# Fitting a helical minibinder to an acidic, aromatic surface

How does a small protein grip a surface where charged loops lie beside aromatic rings? Carboxylates are costly to pull out of water unless they find polar partners, while rings tend to favor close, nonpolar cover. This site, on a DUF7716 domain-containing protein from Gammaproteobacteria, poses both problems at once.

The target sequence: MKGVLKEIIDQIESLEWDHFLYVARGELTLDSPVAVIEDDGVSETFEGMPYFLSVQDVQSIAENLHAQINNPGPSLILEAIKHYHANDAFIQVQG

The starting design, a 94-residue minibinder: MTPRERRRALLRAFIAAARAGDDAGVVDALENAVAILLADPDLTVADLAFLEGNYRNAVKRLREKHPGNLESPNFQRFVARAERLNRLIQRAKQ

Here is the predicted structure of the unmutated complex.
């Protein structure tokens, strides 16, 4: 599956749990190119895009954010994903 | 190895067992992930969430393979192991 991050974020719950995300280098936006594919075991890149996170990671991030914020939008979900990737920790949204 | 790289490797072992139809291997992979991550003094909330996800996927996989036969001894044995591992995960969250 290939597309942009917004498309992946809009369908997080339906992604294959045993797949992995490869995302374009640079500042991540909702328009960043992404691929969601089976991991081949050794590839650090797919079509020039580095390994980013597993689908299981993204599903856990979304679940955590939904426990903090009722009905979060795609931009906030992207921020939660970026935070987790950079810090190995869930974003904390001030309540 | 970063925590994310370690979790990727543990997840791939789980996926490999699941695709092979190896029910014992699925639960063994969960047990190995629990053992490795809970022994790490730098255990994170992300590690715990990962273990919880693996537990849920392990039980889901076992139920899909044994539909309508939730009381079979083979199903009960594998699920009981997974539930015991989940209790360890929940204790570590406290």
């Amino acid at each position: 599956m290939k597309g942009v991050l917004k498309e992946i974020i809009d369908q997080i719950e339906s992604l294959e749990w045993d797949h992995f995300l490869y995302v374009a280098r640079g500042e991540l936006t909702l328009d960043s190119p992404v691929a969601v594919i089976e991991d081949d075991g050794v590839s650090e890149t797919f079509e020039g895009m580095p390994y980013f996170l597993s689908v299981q990671d993204v599903q856990s991030i979304a679940e955590n954010l939904h426990a903090q914020i009722n009905n979060p939008g795609p931009s906030l979900i992207l921020e939660a994903i970026k935070h987790y990737h950079a810090n190995d920790a869930f974003i904390q949204v001030q309540g | 190895m970063t925590p994310r790289e370690r979790r990727r490797a543990l997840l791939r072992a789980f996926i490999a067992a699941a695709r092979a139809g190896d029910d014992a291997g699925v639960v063994d992979a969960l047990e190995n992930a629990v053992a490795i991550l809970l022994a790490d003094p730098d255990l994170t909330v992300a590690d715990l969430a990962f273990l919880e996800g693996n537990y849920r996927n392990a039980v889901k996989r076992l139920r899909e393979k044994h539909p309508g036969n939730l009381e079979s001894p083979n199903f009960q044995r594998f699920v009981a192991r997974a539930e015991r591992l989940n209790r360890l995960i929940q204790r570590a969250k406290q």

The binder meets the target with its first and third helices. Each variant below is compared with the working design, meaning the best one so far. All structures and effects on binding come from computation, not from experiment.

## 1. Arginine 4 to glutamine, phenylalanine 78 to asparagine

Together, these mutations have a positive predicted effect. In the binder's first helix, Gln4 keeps arginine's hydrogen bond to the backbone of target His85, but gives up contact with that residue's side chain and with target Leu53. Binder position 78, in the fourth helix, has no steady target contact before or after. Neither mutation can take the credit from this comparison, and both enter the working design.

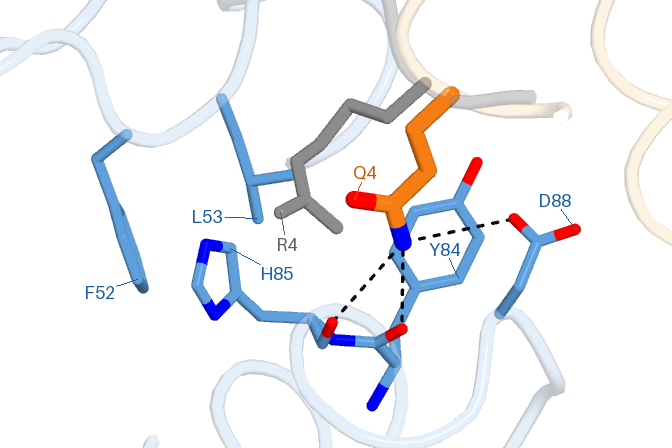
Arginine 4 to glutamine, with the old side chain gray, the new one orange, and target residues including Leu53 and His85 blue. Here and below, any dashes link polar atoms that lie close in one sampled model; the text counts only contacts that most of the models share.

## 2. Arginine 7 to lysine, phenylalanine 14 to leucine

The predicted effect is strongly negative. In the working design, binder Arg7 forms a salt bridge with target Asp88, and binder Phe14 rests against target Trp17. Although the replacements preserve positive charge and hydrophobicity, the variant cannot be placed reliably on the target, so contacts cannot tell us which change matters. Both are dropped.

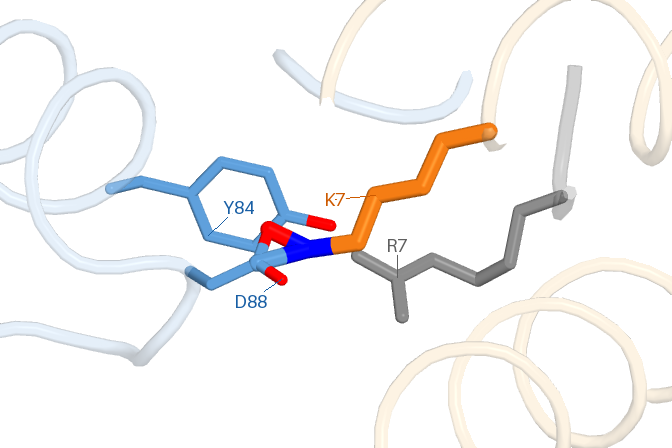
Arginine 7 to lysine, beside target Tyr84 and Asp88.

## 3. Isoleucine 15 to lysine, arginine 19 to glycine

This pair has a negative predicted effect and is set aside. Binder Ile15 covers target Trp17, Asp18 and Phe20, whereas lysine lies against the target's Asp18 and Glu38, leaving the rings. Glycine loses binder Arg19's salt bridge to target Glu38 and its hydrogen bond to the backbone of target Asp39. Either loss could be responsible, and a new salt bridge from binder Arg61 to target Asp18 apparently does not compensate.

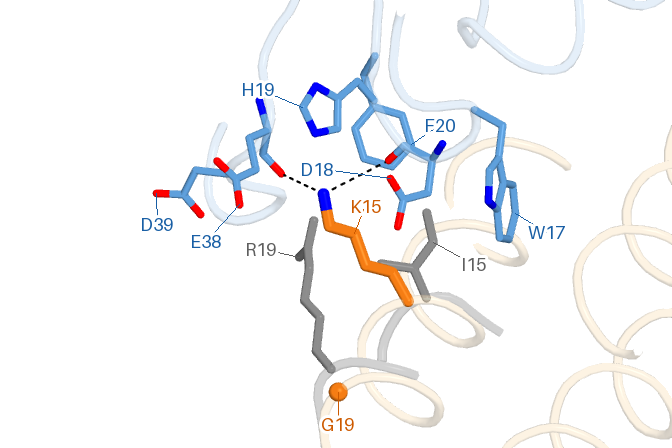
Isoleucine 15 to lysine and arginine 19 to glycine, near target Trp17, Asp18, Phe20 and Glu38.

## 4. Arginine 8 to tyrosine

Here the predicted effect is strongly negative. Binder Arg8 lies against target Phe20 and Tyr51, hydrogen bonds to the backbone of target Ser43, and pairs with target Glu44. Tyrosine keeps the ring contacts and finds a hydrogen bond to target Asp39, but loses arginine's polar links. A rigid, neutral ring seems a poor substitute for a flexible cation beside this acidic loop.

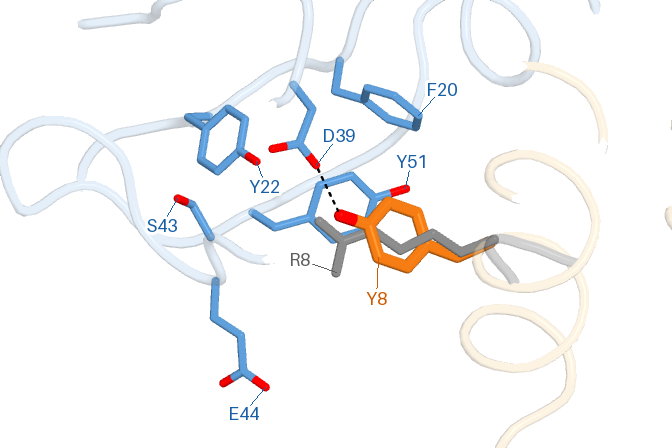
Arginine 8 to tyrosine, among target Phe20, Asp39, Glu44 and Tyr51.

## 5. Phenylalanine 50 to histidine

Histidine brings a large negative predicted effect. At this position in the binder's third helix, either side chain only grazes target Gln56, so direct contacts explain little. Binder Arg8, Leu11 and Arg12 each lose some packing against the target, hinting that the more polar ring may disturb how the helices sit together.

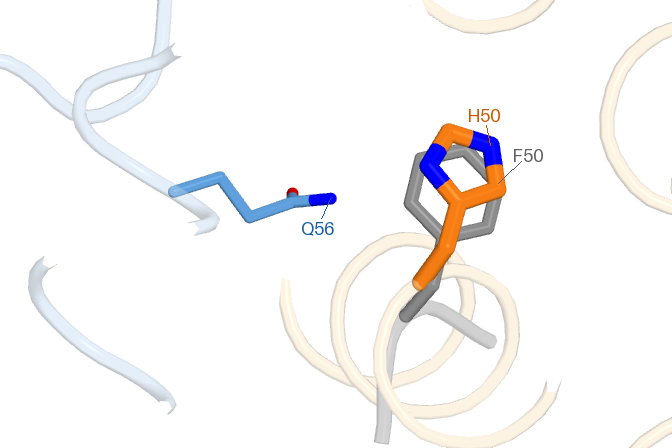
Phenylalanine 50 to histidine, next to target Gln56.

## 6. Glutamine 4 to arginine

Restoring arginine has a negative predicted effect. It retains the bond to the backbone of target His85 and adds packing against target Tyr51 and His85, but binder Arg12 loses contacts with target Phe20, Asp39 and Ser43. The longer side chain may shift the first helix. Because binder Asn78 is unchanged, this comparison supports Gln4 in its own right, and glutamine stays.

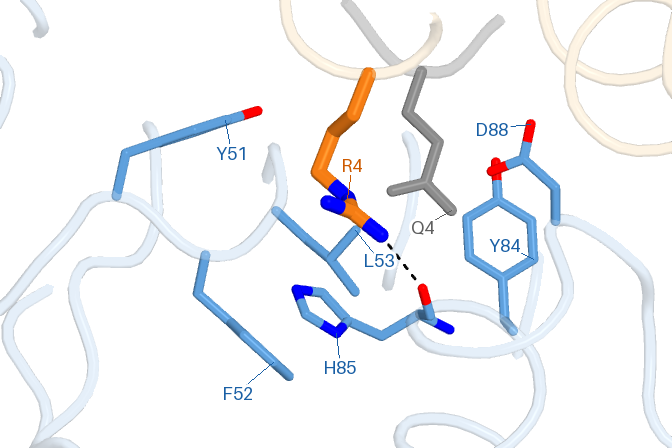
Glutamine 4 to arginine, near target Tyr51, Tyr84 and His85.

## 7. Arginine 7 to asparagine, arginine 8 to tyrosine

The combined predicted effect is strongly negative. These mutations remove the charges that pair with target Asp88 and Glu44, and no dependable model of the complex emerges. Tyrosine was already very unfavorable alone, so the cost of asparagine cannot be separated out.

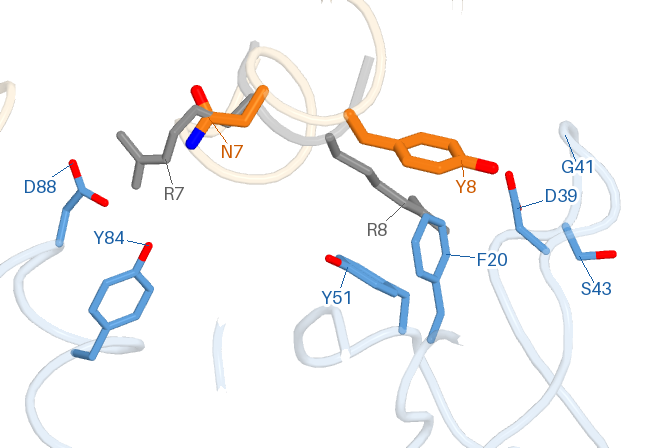
Arginine 7 to asparagine and arginine 8 to tyrosine, overlaid on the earlier design's pose near target Phe20, Tyr51 and Asp88.

## 8. Alanine 46 to valine

For this mutation, the predicted effect is positive. In the binder's third helix, Ala46 touches only target Tyr84, while valine also reaches target Ala89 and Phe90. Its branched side chain probably fills this nonpolar patch more completely. Elsewhere, binder Arg12 gains a salt bridge to target Glu44, and binder Asn57 a hydrogen bond to target Gln56. Val46 joins the working design.

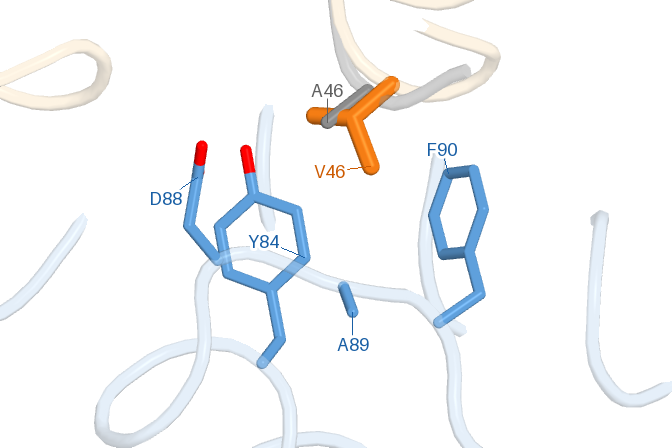
Alanine 46 to valine, with target Tyr84, Ala89 and Phe90.

## 9. Arginine 8 to isoleucine

Isoleucine's predicted effect is negative. It still touches target Tyr51, but loses the target's Phe20 ring, Ser43 backbone and Glu44 carboxylate. As with tyrosine, packing appears unable to replace a side chain that also delivers positive charge to the loop, so binder Arg8 remains.

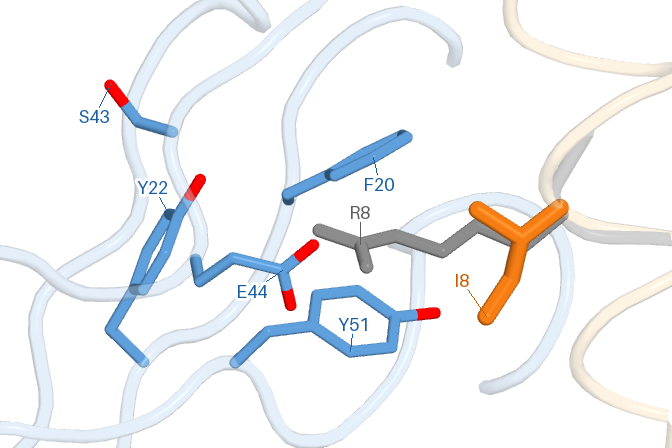
Arginine 8 to isoleucine, with target Phe20, Ser43, Glu44 and Tyr51.

## 10. Arginine 12 to valine

The predicted effect is roughly neutral. Binder Arg12 looks heavily engaged, with salt bridges to target Asp39 and Glu44 and a hydrogen bond to the backbone of target Ser43. Valine keeps only the packing against target Gly41 and Val42. Binder Arg8 picks up contacts with those same residues, which may offset the loss. The working design keeps arginine, though its many contacts seem to overstate its importance.

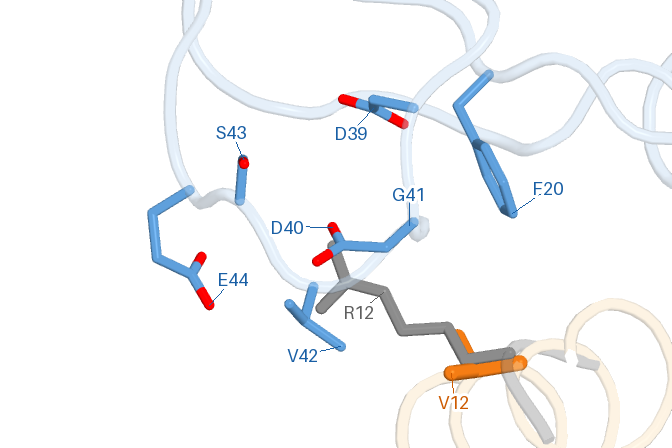
Arginine 12 to valine, alongside the target loop from Asp39 to Glu44.

## 11. Arginine 8 to glutamate

Reversing this charge gives a strongly negative predicted effect. Glutamate touches and hydrogen bonds to target Tyr51, but forfeits the salt bridge to target Glu44 and sits close to target Asp57. Repulsion likely compounds the lost attraction. Binder Gln4 also loses its hydrogen bonds to the target backbone at Tyr84 and His85.

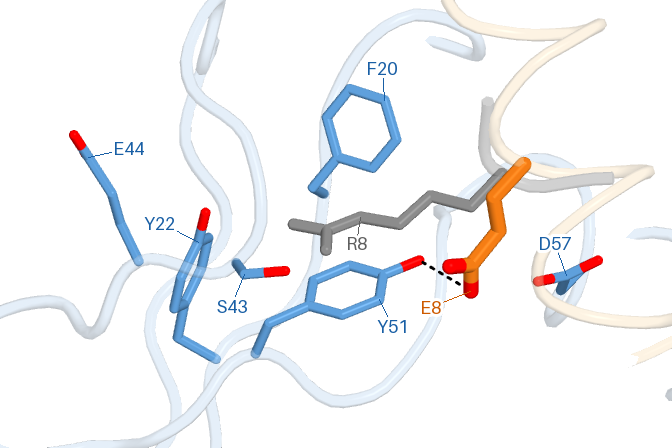
Arginine 8 to glutamate, near target Glu44, Tyr51 and Asp57.

## 12. Arginine 12 to proline

With proline, the predicted effect is strongly negative. Arginine's salt bridges disappear, and the new residue merely brushes target Asp40 and Val42. Valine lost those bridges too without a clear penalty, so the likelier cause lies in the backbone. Proline lacks the amide hydrogen that a helix uses for bonding, and may distort the binder's first helix.

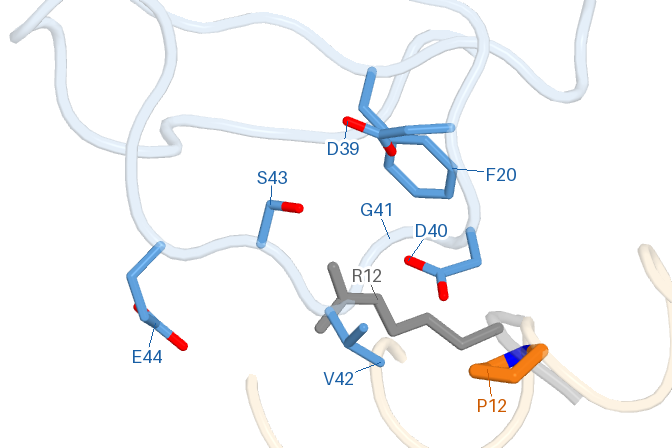
Arginine 12 to proline, beside target Asp39, Asp40, Val42 and Glu44.

## 13. Alanine 49 to threonine

This mutation is about neutral in its predicted effect. Both side chains rest on target Phe90 from the binder's third helix. With threonine, binder Val45 loses its packing against that ring, and binder Asn57 its bond to target Gln56. There seems to be room for the larger residue but no net benefit, and alanine stays.

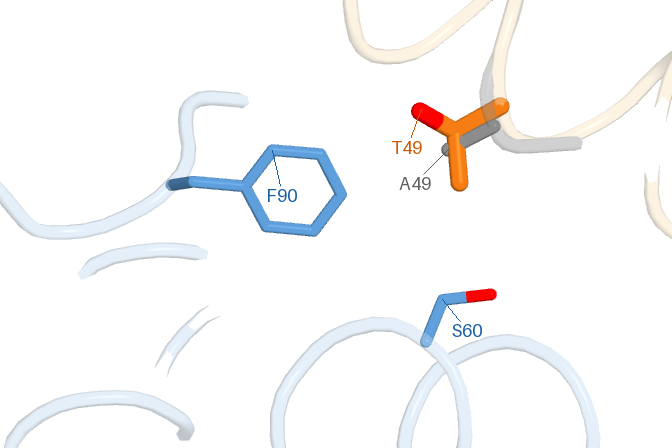
Alanine 49 to threonine, with target Ser60 and Phe90.

## 14. Arginine 19 to lysine

Exchanging these cations has an essentially neutral predicted effect. Lysine preserves both the salt bridge to target Glu38 and the hydrogen bond to the backbone of target Asp39. Either long, positive side chain appears to serve at this end of the first helix, and the working design is unchanged.

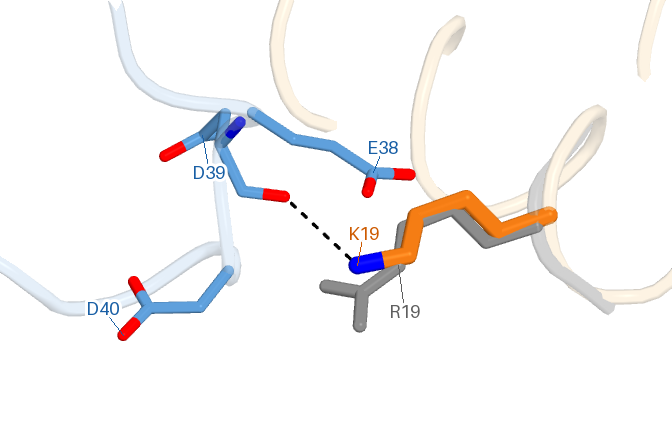
Arginine 19 to lysine, near target Glu38, Asp39 and Asp40.

## 15. Phenylalanine 14 to methionine

The predicted effect of methionine is positive. Like phenylalanine, it lies against target Trp17, and no other contacts change, so the contacts alone do not explain the gain. Its flexible, sulfur-containing chain may fit the indole more comfortably than a rigid ring does. Met14 is carried into the working design.

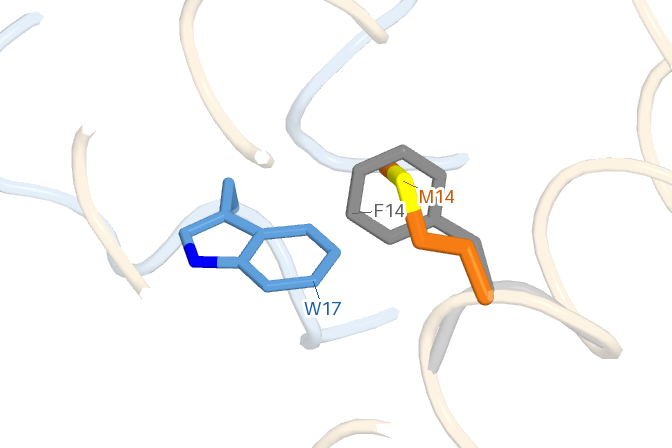
Phenylalanine 14 to methionine, beside target Trp17.

## 16. Valine 45 to tyrosine

The predicted effect comes out close to neutral. Binder Val45, in the third helix, only skims target Phe90, while tyrosine packs against it. The added contact may be too peripheral to matter, and valine is retained.

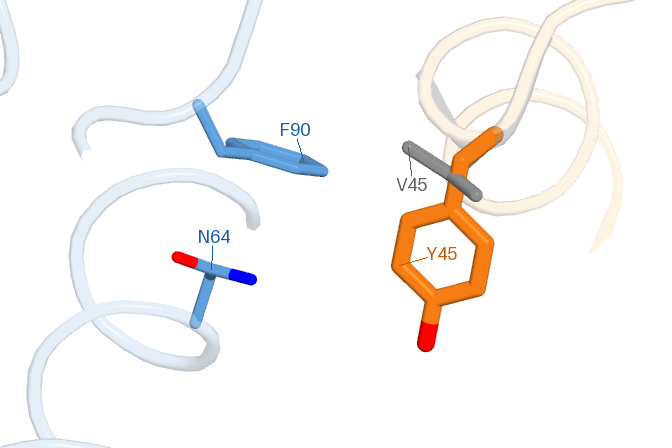
Valine 45 to tyrosine, with target Asn64 and Phe90.

## The resulting binder

The best overall is design 15. It carries arginine 4 to glutamine, phenylalanine 14 to methionine, alanine 46 to valine and phenylalanine 78 to asparagine, the last never tested alone. Relative to the start, their combined predicted effect is strongly positive, and the interface is modelled with confidence.

Its sequence: MTPQERRRALLRAMIAAARAGDDAGVVDALENAVAILLADPDLTVVDLAFLEGNYRNAVKRLREKHPGNLESPNFQRNVARAERLNRLIQRAKQ

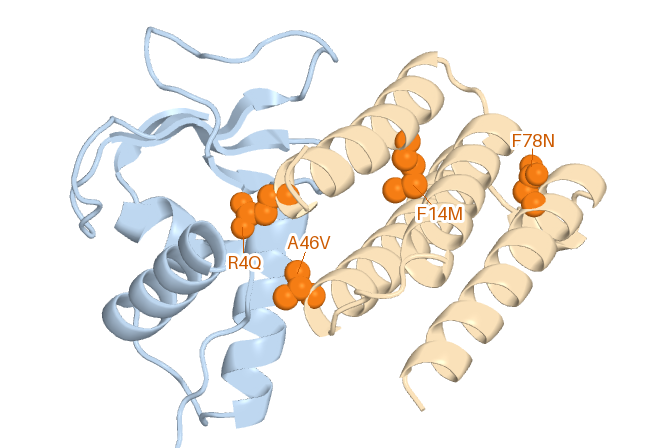
The whole final complex, with the target pale blue, the binder pale orange, and side chains that differ from the start as orange spheres.

## What this target wants

Along the binder's first helix, the predictions favor positive charge facing the acidic loops and nonpolar side chains facing the rings. The clearest preference is for binder Arg8, which combines aromatic packing with a salt bridge to target Glu44. Binder Arg7 pairs with target Asp88, though its contribution is not isolated, and either arginine or lysine at binder position 19 serves target Glu38. The binder's Leu11, Met14 and Ile15 cover target Trp17. Methionine is preferred to phenylalanine at binder position 14, and glutamine to arginine at position 4.

On the third helix, the predictions favor valine over alanine at binder position 46, against target Tyr84, Ala89 and Phe90, while extra bulk at binder positions 45 and 49 brings no clear gain. In the model, binder Asn54 and Asn57 hydrogen bond to target Gln56, and binder Arg56 pairs with target Glu63, although none of these is varied.

The changes to avoid, by these predictions, are removing or reversing the charge at binder position 8, placing proline at position 12 even though valine is tolerated there, and replacing binder Phe50 with histidine, however little that side chain touches the target.